# Shaping a minibinder against a DUF2577 protein

A methionine, flexible and hydrophobic, sits between a lysine and a leucine on the N-terminal helix of the target, a DUF2577 domain-containing protein from Bacillales. All structures here are computed, and each verdict on binding is a prediction from the modelled interface, not a measurement.

Target sequence: MSLKQKMLKIAEQAQHASSPVMLVKGEVVSPPPNISVRLKSNSKLVIPSSMIMIAEHLKNHSRQIRVNGGSTNTYEFMDELKSGDKVMVASIQGGQSFFIIDRY

Starting 87-residue minibinder: GIVYVERTGKLSNGRTLIIYFFTPESEVKKQEKKIEKYTKEVLDTLNELIAKYPGIDIDKVVSALSANADDLDLGDDLQIILRLPPN

Structure prediction before any mutation:
Amino acid sequence: MSLKQKMLKIAEQAQHASSPVMLVKGEVVSPPPNISVRLKSNSKLVIPSSMIMIAEHLKNHSRQIRVNGGSTNTYEFMDELKSGDKVMVASIQGGQSFFIIDRY
Amino acid sequence: GIVYVERTGKLSNGRTLIIYFFTPESEVKKQEKKIEKYTKEVLDTLNELIAKYPGIDIDKVVSALSANADDLDLGDDLQIILRLPPN
């Protein structure tokens, strides 16, 4: 079966199918700013940063915290993803984009 | 490690398709002819679908092709993701 014929078959089936968000396991290959993630579901794929959204708590960020109604303090959270981190990834619209939810 | 080669093409509906081919870095030169061939076939087939079915949900088709890329059987060291950004 040719590539065209395989594509036409998939396209016909897709007209009547849903494309749910899928949760897949991954591993960070390279860290930010040029993050990349290998998907456990398809080891041929190393997803580049242009397709990846990262949850804000997985970035270096700051928050203001007030304890018991007192003054606020700024706390820096150095939570940026590193190579080797195991992550849960939402694959959106069949892999049109990927959202890194958290480490596991 | 695994790297990607990016190709782009304009569909007959005016939208730009981006095709990502994933392959081991050592295989990139070996895959160049295949990548060129498949880029043309993908663009031609999507344009054919657009022409044949004026109401087609092309975003849904592109999503399904990426989700079922293993069924395209591009070989042991080549995988694909298709993206169709909004205009």

Each round mutates the best design so far, called the reference. Residues belong to the binder unless assigned to the target.

## The third strand and the helices

Round 1 introduces A51S/I81L, in helix 1 and strand 3. The starting design has no reliable pose, so its contacts are unknown. With both in place, the target is predicted to be engaged about as well as by the reference, which stays. The pose remains uncertain.

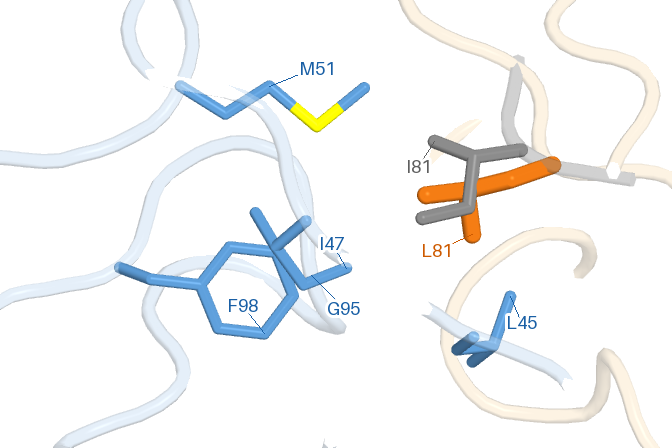
I81L beside target Leu45, Met51 and Phe98, with the old side chain gray, the new one orange and target residues blue. Here and below, any dashes link polar atoms that lie close in one sampled model; a bond that most other predictions lack is treated as absent in the text.

Round 2 compares I81L alone with the reference. Its predicted binding is roughly equivalent, and it is set aside. Changing this side chain's branching is not enough to define a pose.

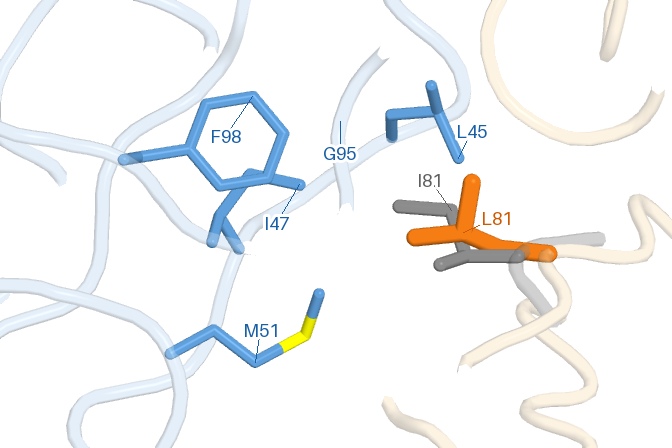
I81L near target Leu45, Ile47, Met51 and Phe98.

Round 3 spreads Y4F/D57G/A67P/D73E over strand 1, helix 2 and two loops. What the set does is reduce predicted binding. Proline may disturb helix 2, but no dependable contacts support an explanation.

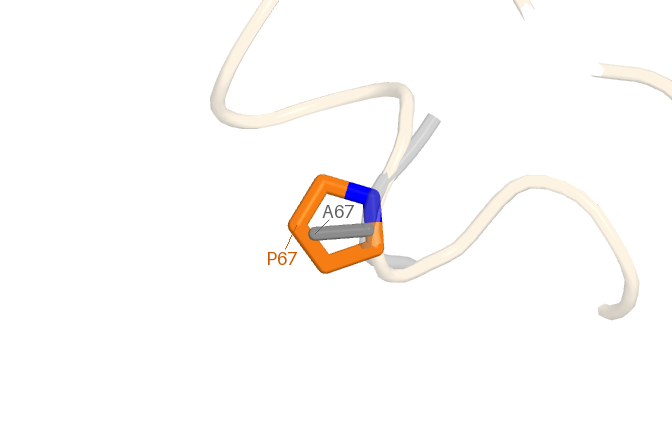
A67P, with the old binder laid onto the new pose and no target residue close enough to draw.

Round 5's predecessor in the helices aside, round 4 stays on strand 3 with I81V/R83M, shortening one side chain and removing a positive charge. The modelled interaction is essentially undisturbed, still without a settled pose, and the reference stands.

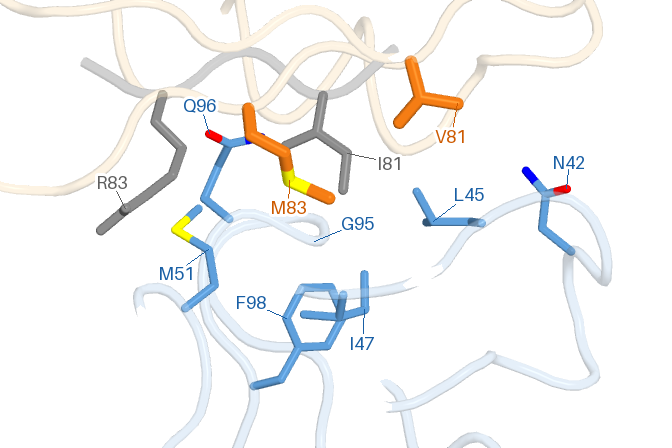
I81V/R83M near target Leu45, Met51, Gln96 and Phe98.

Round 5 makes L46Y/D76T, in helix 1 and a loop. The variant's predicted binding underperforms the reference. With neither design placed reliably, the cause is unclear.

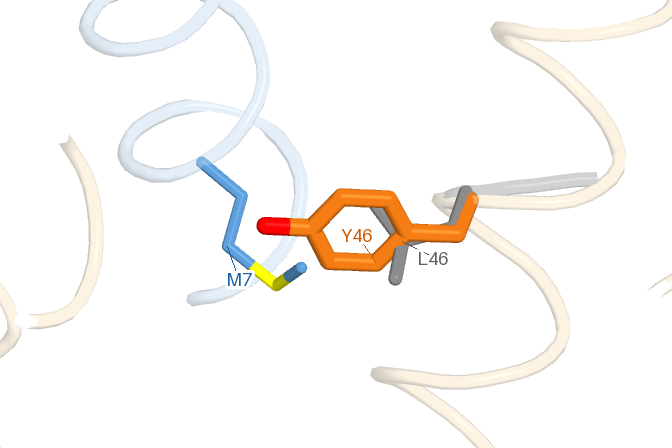
L46Y beside target Met7.

Round 6 combines Y4H/V61A/D73P/I81L, in strand 1, helix 2, a loop and strand 3. With these in place, the target is predicted to be engaged better, and the variant becomes the reference. A defined pose appears: His4 rests on target Pro48, Ala61 on target Ala11, Pro73 on target Leu3 and Lys6, and Leu81 on target Leu45, Met51 and Phe98. This largely nonpolar fit plausibly explains the gain. Since I81L alone changed little, at least one other mutation must contribute.

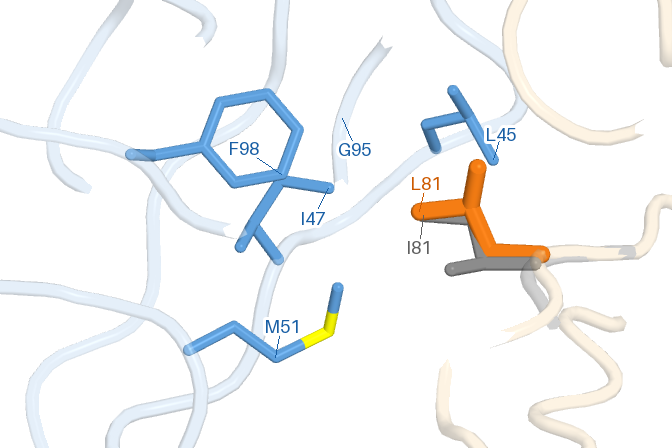
I81L among target Leu45, Ile47, Met51 and Phe98.

## The target's Lys44 loop and N-terminal helix

Round 7 tests Q79L on strand 3, where glutamine lies against target Lys44 and Leu45. Its predicted binding is judged far better, and it is carried forward. Leu79 keeps the same partners, probably suiting leucine and the lysine's hydrocarbon stem better than a polar amide does. Elsewhere, Glu6 gains a hydrogen bond to target Ser50, Phe22 reaches target Ile47, and Val62 meets target Gln96. Leu82 and Arg83 lose their hydrogen bonds to that glutamine, and Arg83 leaves target Met51.

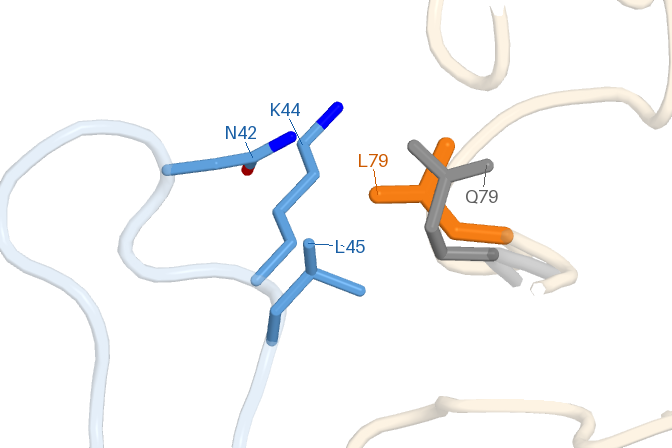
Q79L beside target Asn42, Lys44 and Leu45.

Round 8 places K60R/A61D in helix 2, where Lys60 hydrogen-bonds to the backbone of target Ala17 and Ala61 touches target Ala11. The pair sharply reduces predicted binding. No reliable pose survives, perhaps because aspartate brings a charge against the target's methyl group, although K60R may contribute.

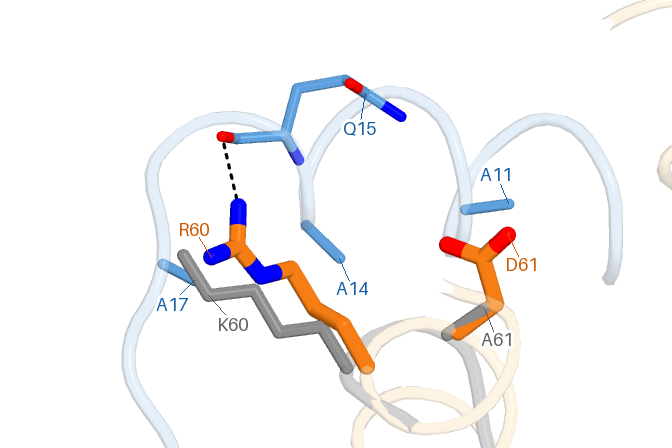
K60R/A61D facing target Ala11, Ala14, Gln15 and Ala17.

Round 9 makes I2T/E48D/N68Q/L74K. Ile2, on strand 1, contacts target Lys44 and Val46, and Glu48, on helix 1, forms a salt bridge with target Lys4. Asn68 touches target Ile10, and Leu74 target Leu3. Due to these mutations, the modelled interaction is severely undermined and its pose becomes uncertain. Making two hydrophobic contacts polar is a plausible cause, as is shortening the acid.

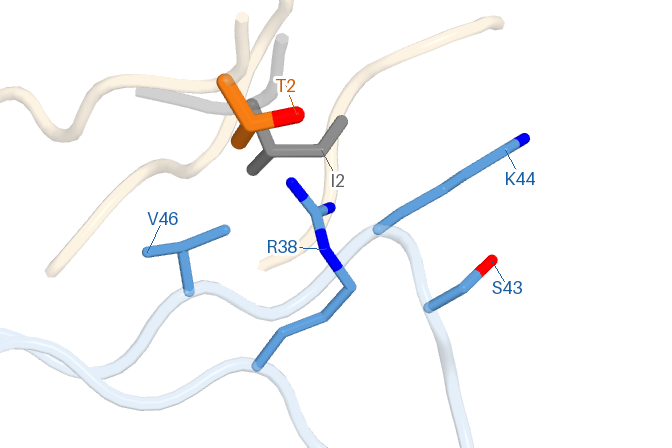
I2T near target Arg38, Ser43, Lys44 and Val46.

Round 10 introduces Y53H/L65F. Loop residue Tyr53 hydrogen-bonds to target Glu12, while Leu65, on helix 2, lies against target Met7 and Ile10. The variant outperforms the reference in predicted binding and replaces it. His53 only grazes target Leu8, but Phe65 spans target Met7, Ile10 and Ala11. Broader coverage of the helix may outweigh the hydrogen bonds lost at positions 53 and 60, though neither mutation is tested alone.

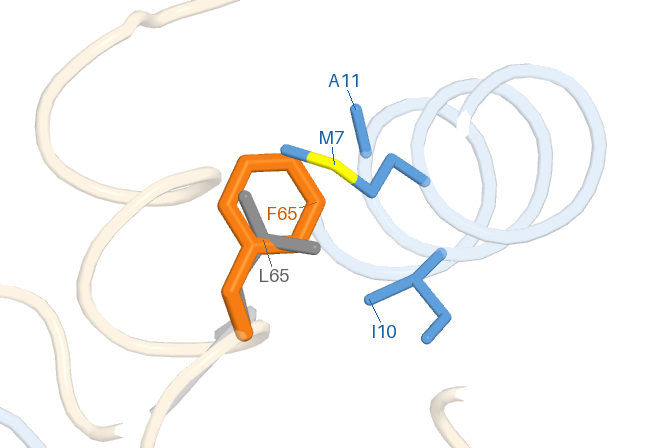
L65F against target Met7, Ile10 and Ala11.

Round 11 applies E48Q/A61L/F65W/P73Q to the salt bridge with target Lys4, two contacts with target Ala11, and the proline on target Leu3 and Lys6. With these in place, predicted engagement is far worse. Gln48 retains only a hydrogen bond to the lysine, and Gln73 leaves target Leu3, bonding to target Lys6 and Lys44. Leu61 and Trp65 keep their partners, and Trp65 adds a hydrogen bond to the backbone of target Met7. However, Leu49 and Ile56 lose target Ala11, suggesting that extra bulk displaces neighbours.

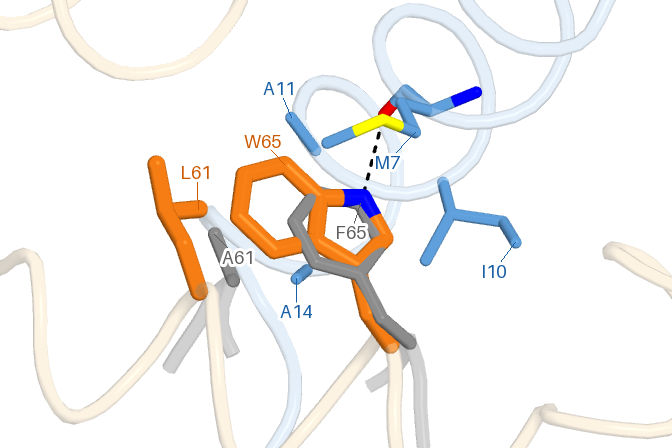
A61L/F65W beside target Met7, Ile10, Ala11 and Ala14.

## The target's Gly95 loop and the binder's sheet

Round 12 makes K37E/S66A/D71K/L82F. Lys37, on helix 1, has no lasting contact. On helix 2, Ser66 meets target Gly95 and Asp71 brushes target Lys6, while Leu82, on strand 3, grazes target Gln96. Predicted binding is judged better, and all four are kept. Ala66 and Lys71 retain those partners, and Phe82 lightly touches target Met51, Gly95 and Gln96. Asp76 gains a backbone hydrogen bond to target Lys44 as Asp70 loses its bond to target Asn42. These small shifts do not clearly explain the gain.

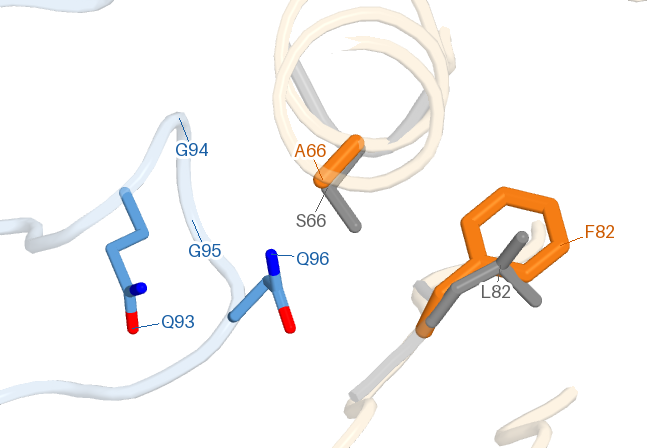
S66A/L82F near target Gln93, Gly94, Gly95 and Gln96.

Round 13 tests F22E/D59N/F82I/L84Y. Phe22, on strand 2, covers target Leu45 through Pro48. Asp59 and Phe82 skim target Gln96, to which the Leu84 backbone hydrogen-bonds. What the set does is greatly reduce predicted binding. Asn59 has no steady contact, while Ile82 and Tyr84 both bond to that glutamine through their backbones. Glu22 hydrogen-bonds to the backbone of target Val46 but loses target Ile47 and Pro48, probably a poor trade on so hydrophobic a surface.

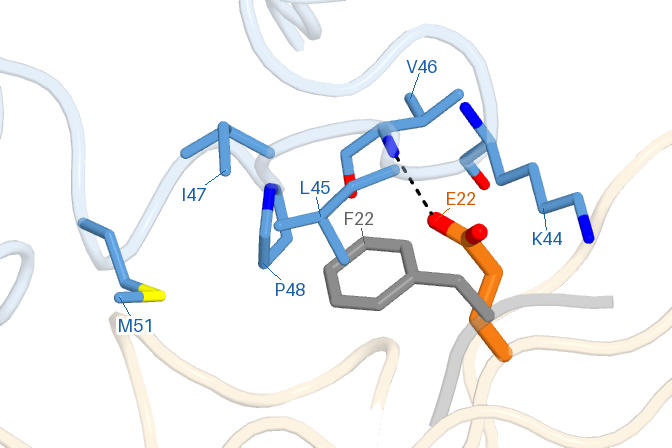
F22E beside target Leu45, Val46, Ile47 and Pro48.

Round 14 introduces I2V/Y20I/E48R/L84F. Tyr20, on strand 2, contacts target Pro48 and Met51 and hydrogen-bonds to target Ser50; Ile2, Glu48 and Leu84 have the partners already described. Due to these mutations, the predicted interaction is badly undermined, leaving no trustworthy pose. Arg48 may repel target Lys4, and Ile20 cannot supply the tyrosine's hydroxyl.

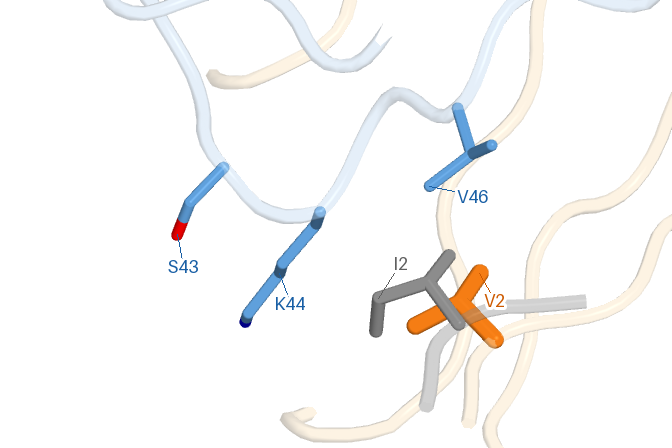
I2V near target Ser43, Lys44 and Val46.

## Target Leu3 and the surrounding interface

Round 15 makes I80M on strand 3, where isoleucine has no persistent target contact. The variant outperforms the reference in predicted binding and is adopted. Met80 reaches target Leu3, presumably through its longer, unbranched chain, although Asp76 loses its backbone bond to target Lys44.

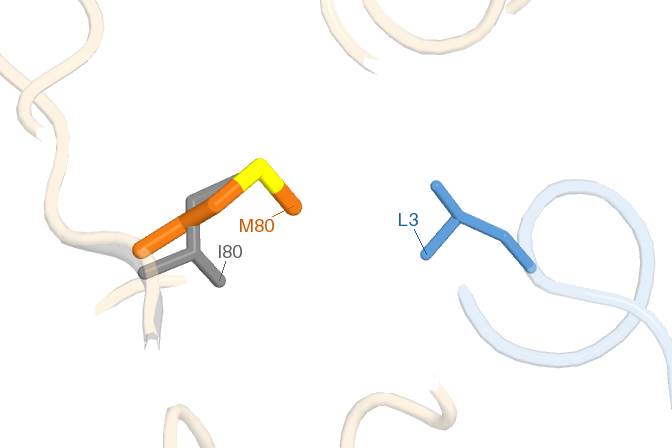
I80M beside target Leu3.

Round 16 combines F22N/V42R/D57R/K60R. Phe22 covers target Leu45 through Pro48, and Val42, on helix 1, touches target Met7. The Asp57 backbone bonds to target Gln15, while Lys60 brushes target Ala14, Gln15 and Ala17. With these in place, predicted engagement is far worse and the pose is unresolved. Putting polar or charged groups at two hydrophobic contacts is the likely cost.

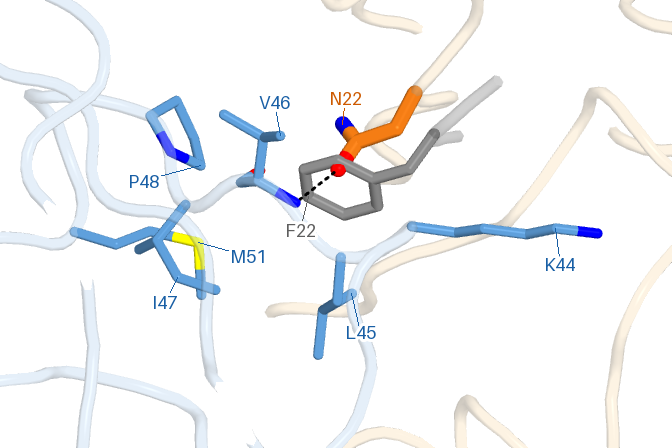
F22N near target Leu45, Val46, Ile47 and Pro48.

Round 17 tests D57T/A64W/K71V/L79N. Asp57 bonds to target Gln15, and Leu79 rests on target Lys44 and Leu45. On helix 2, Ala64 grazes target Ile10, Ala14 and Ser19, and Lys71 target Lys6. Predicted binding is judged far worse, with no dependable placement. Asn79 restores an amide where leucine was favored over glutamine, and Trp64 may crowd the target helix.

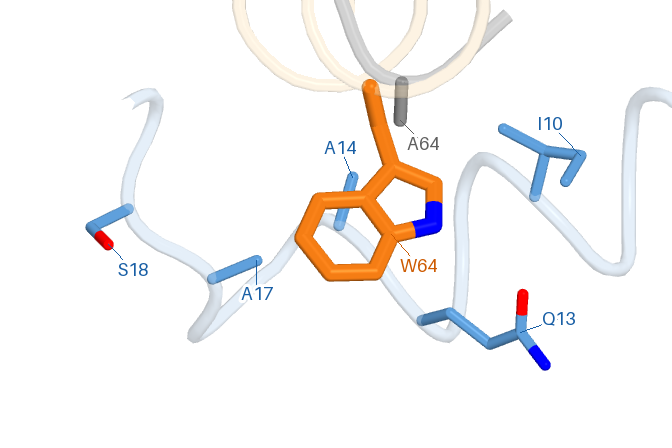
A64W near target Ile10, Gln13, Ala14 and Ala17.

Round 18 alters the sheet with H4R/E6H/F22Y/L81I. His4 and Phe22 share target Pro48, Glu6 bonds to target Ser50, and Leu81 contacts target Leu45, Met51 and Phe98. The set greatly reduces predicted binding, and the pose becomes indeterminate. Added polarity and altered shape may spoil a close fit, but no single mutation can be blamed.

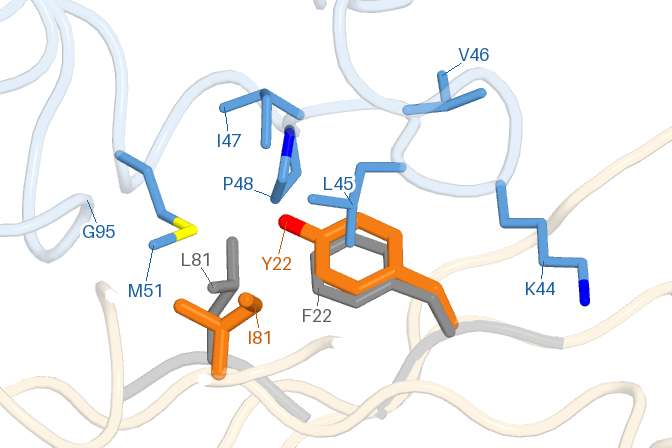
F22Y/L81I laid onto the earlier design's pose, near target Leu45, Ile47, Pro48 and Met51.

## The interface as a whole

The best design is that of round 15, predicted to bind far better than the start. It carries Y4H/K37E/Y53H/V61A/L65F/S66A/D71K/D73P/Q79L/I80M/I81L/L82F.

Final sequence: GIVHVERTGKLSNGRTLIIYFFTPESEVKKQEKKIEEYTKEVLDTLNELIAKHPGIDIDKAVSAFAANADKLPLGDDLLMLFRLPPN

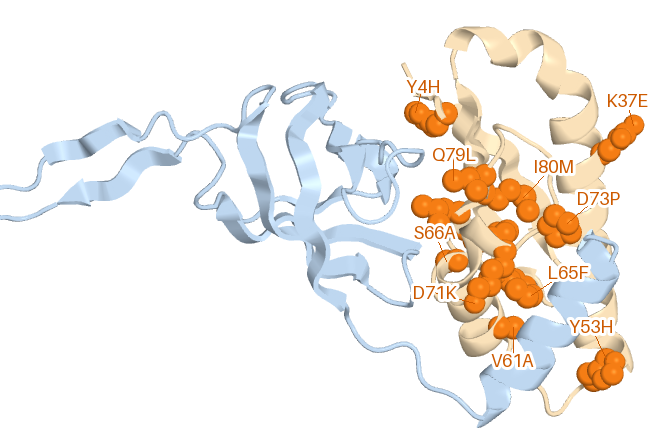
The final complex, with the target pale blue, the binder pale orange and side chains that differ from the start as orange spheres.

The predictions favor nonpolar coverage of two target surfaces. Along the N-terminal helix, Pro73, Leu74 and Met80 gather around target Leu3, Val42 and aromatic Phe65 cover target Met7, and small Ala61 faces target Ala11. Across target Lys44 to Met51, the sheet supplies aromatic Tyr20 and Phe22 and aliphatic Ile2, Leu79 and Leu81. Polar contacts complete the interface: acidic Glu48 with target Lys4, Glu6 and Tyr20 with target Ser50, and Ser63 and the backbones of Ala67 and Leu84 with the target's Gln93 to Gln96 segment.

Only Leu79 and Met80 have benefits isolated by single mutations. More tentatively, the predictions favor avoiding polar replacements at positions 2, 22, 42 and 74, charge or bulk at 61, tryptophan at 64 or 65, and loss of the glutamate at 48.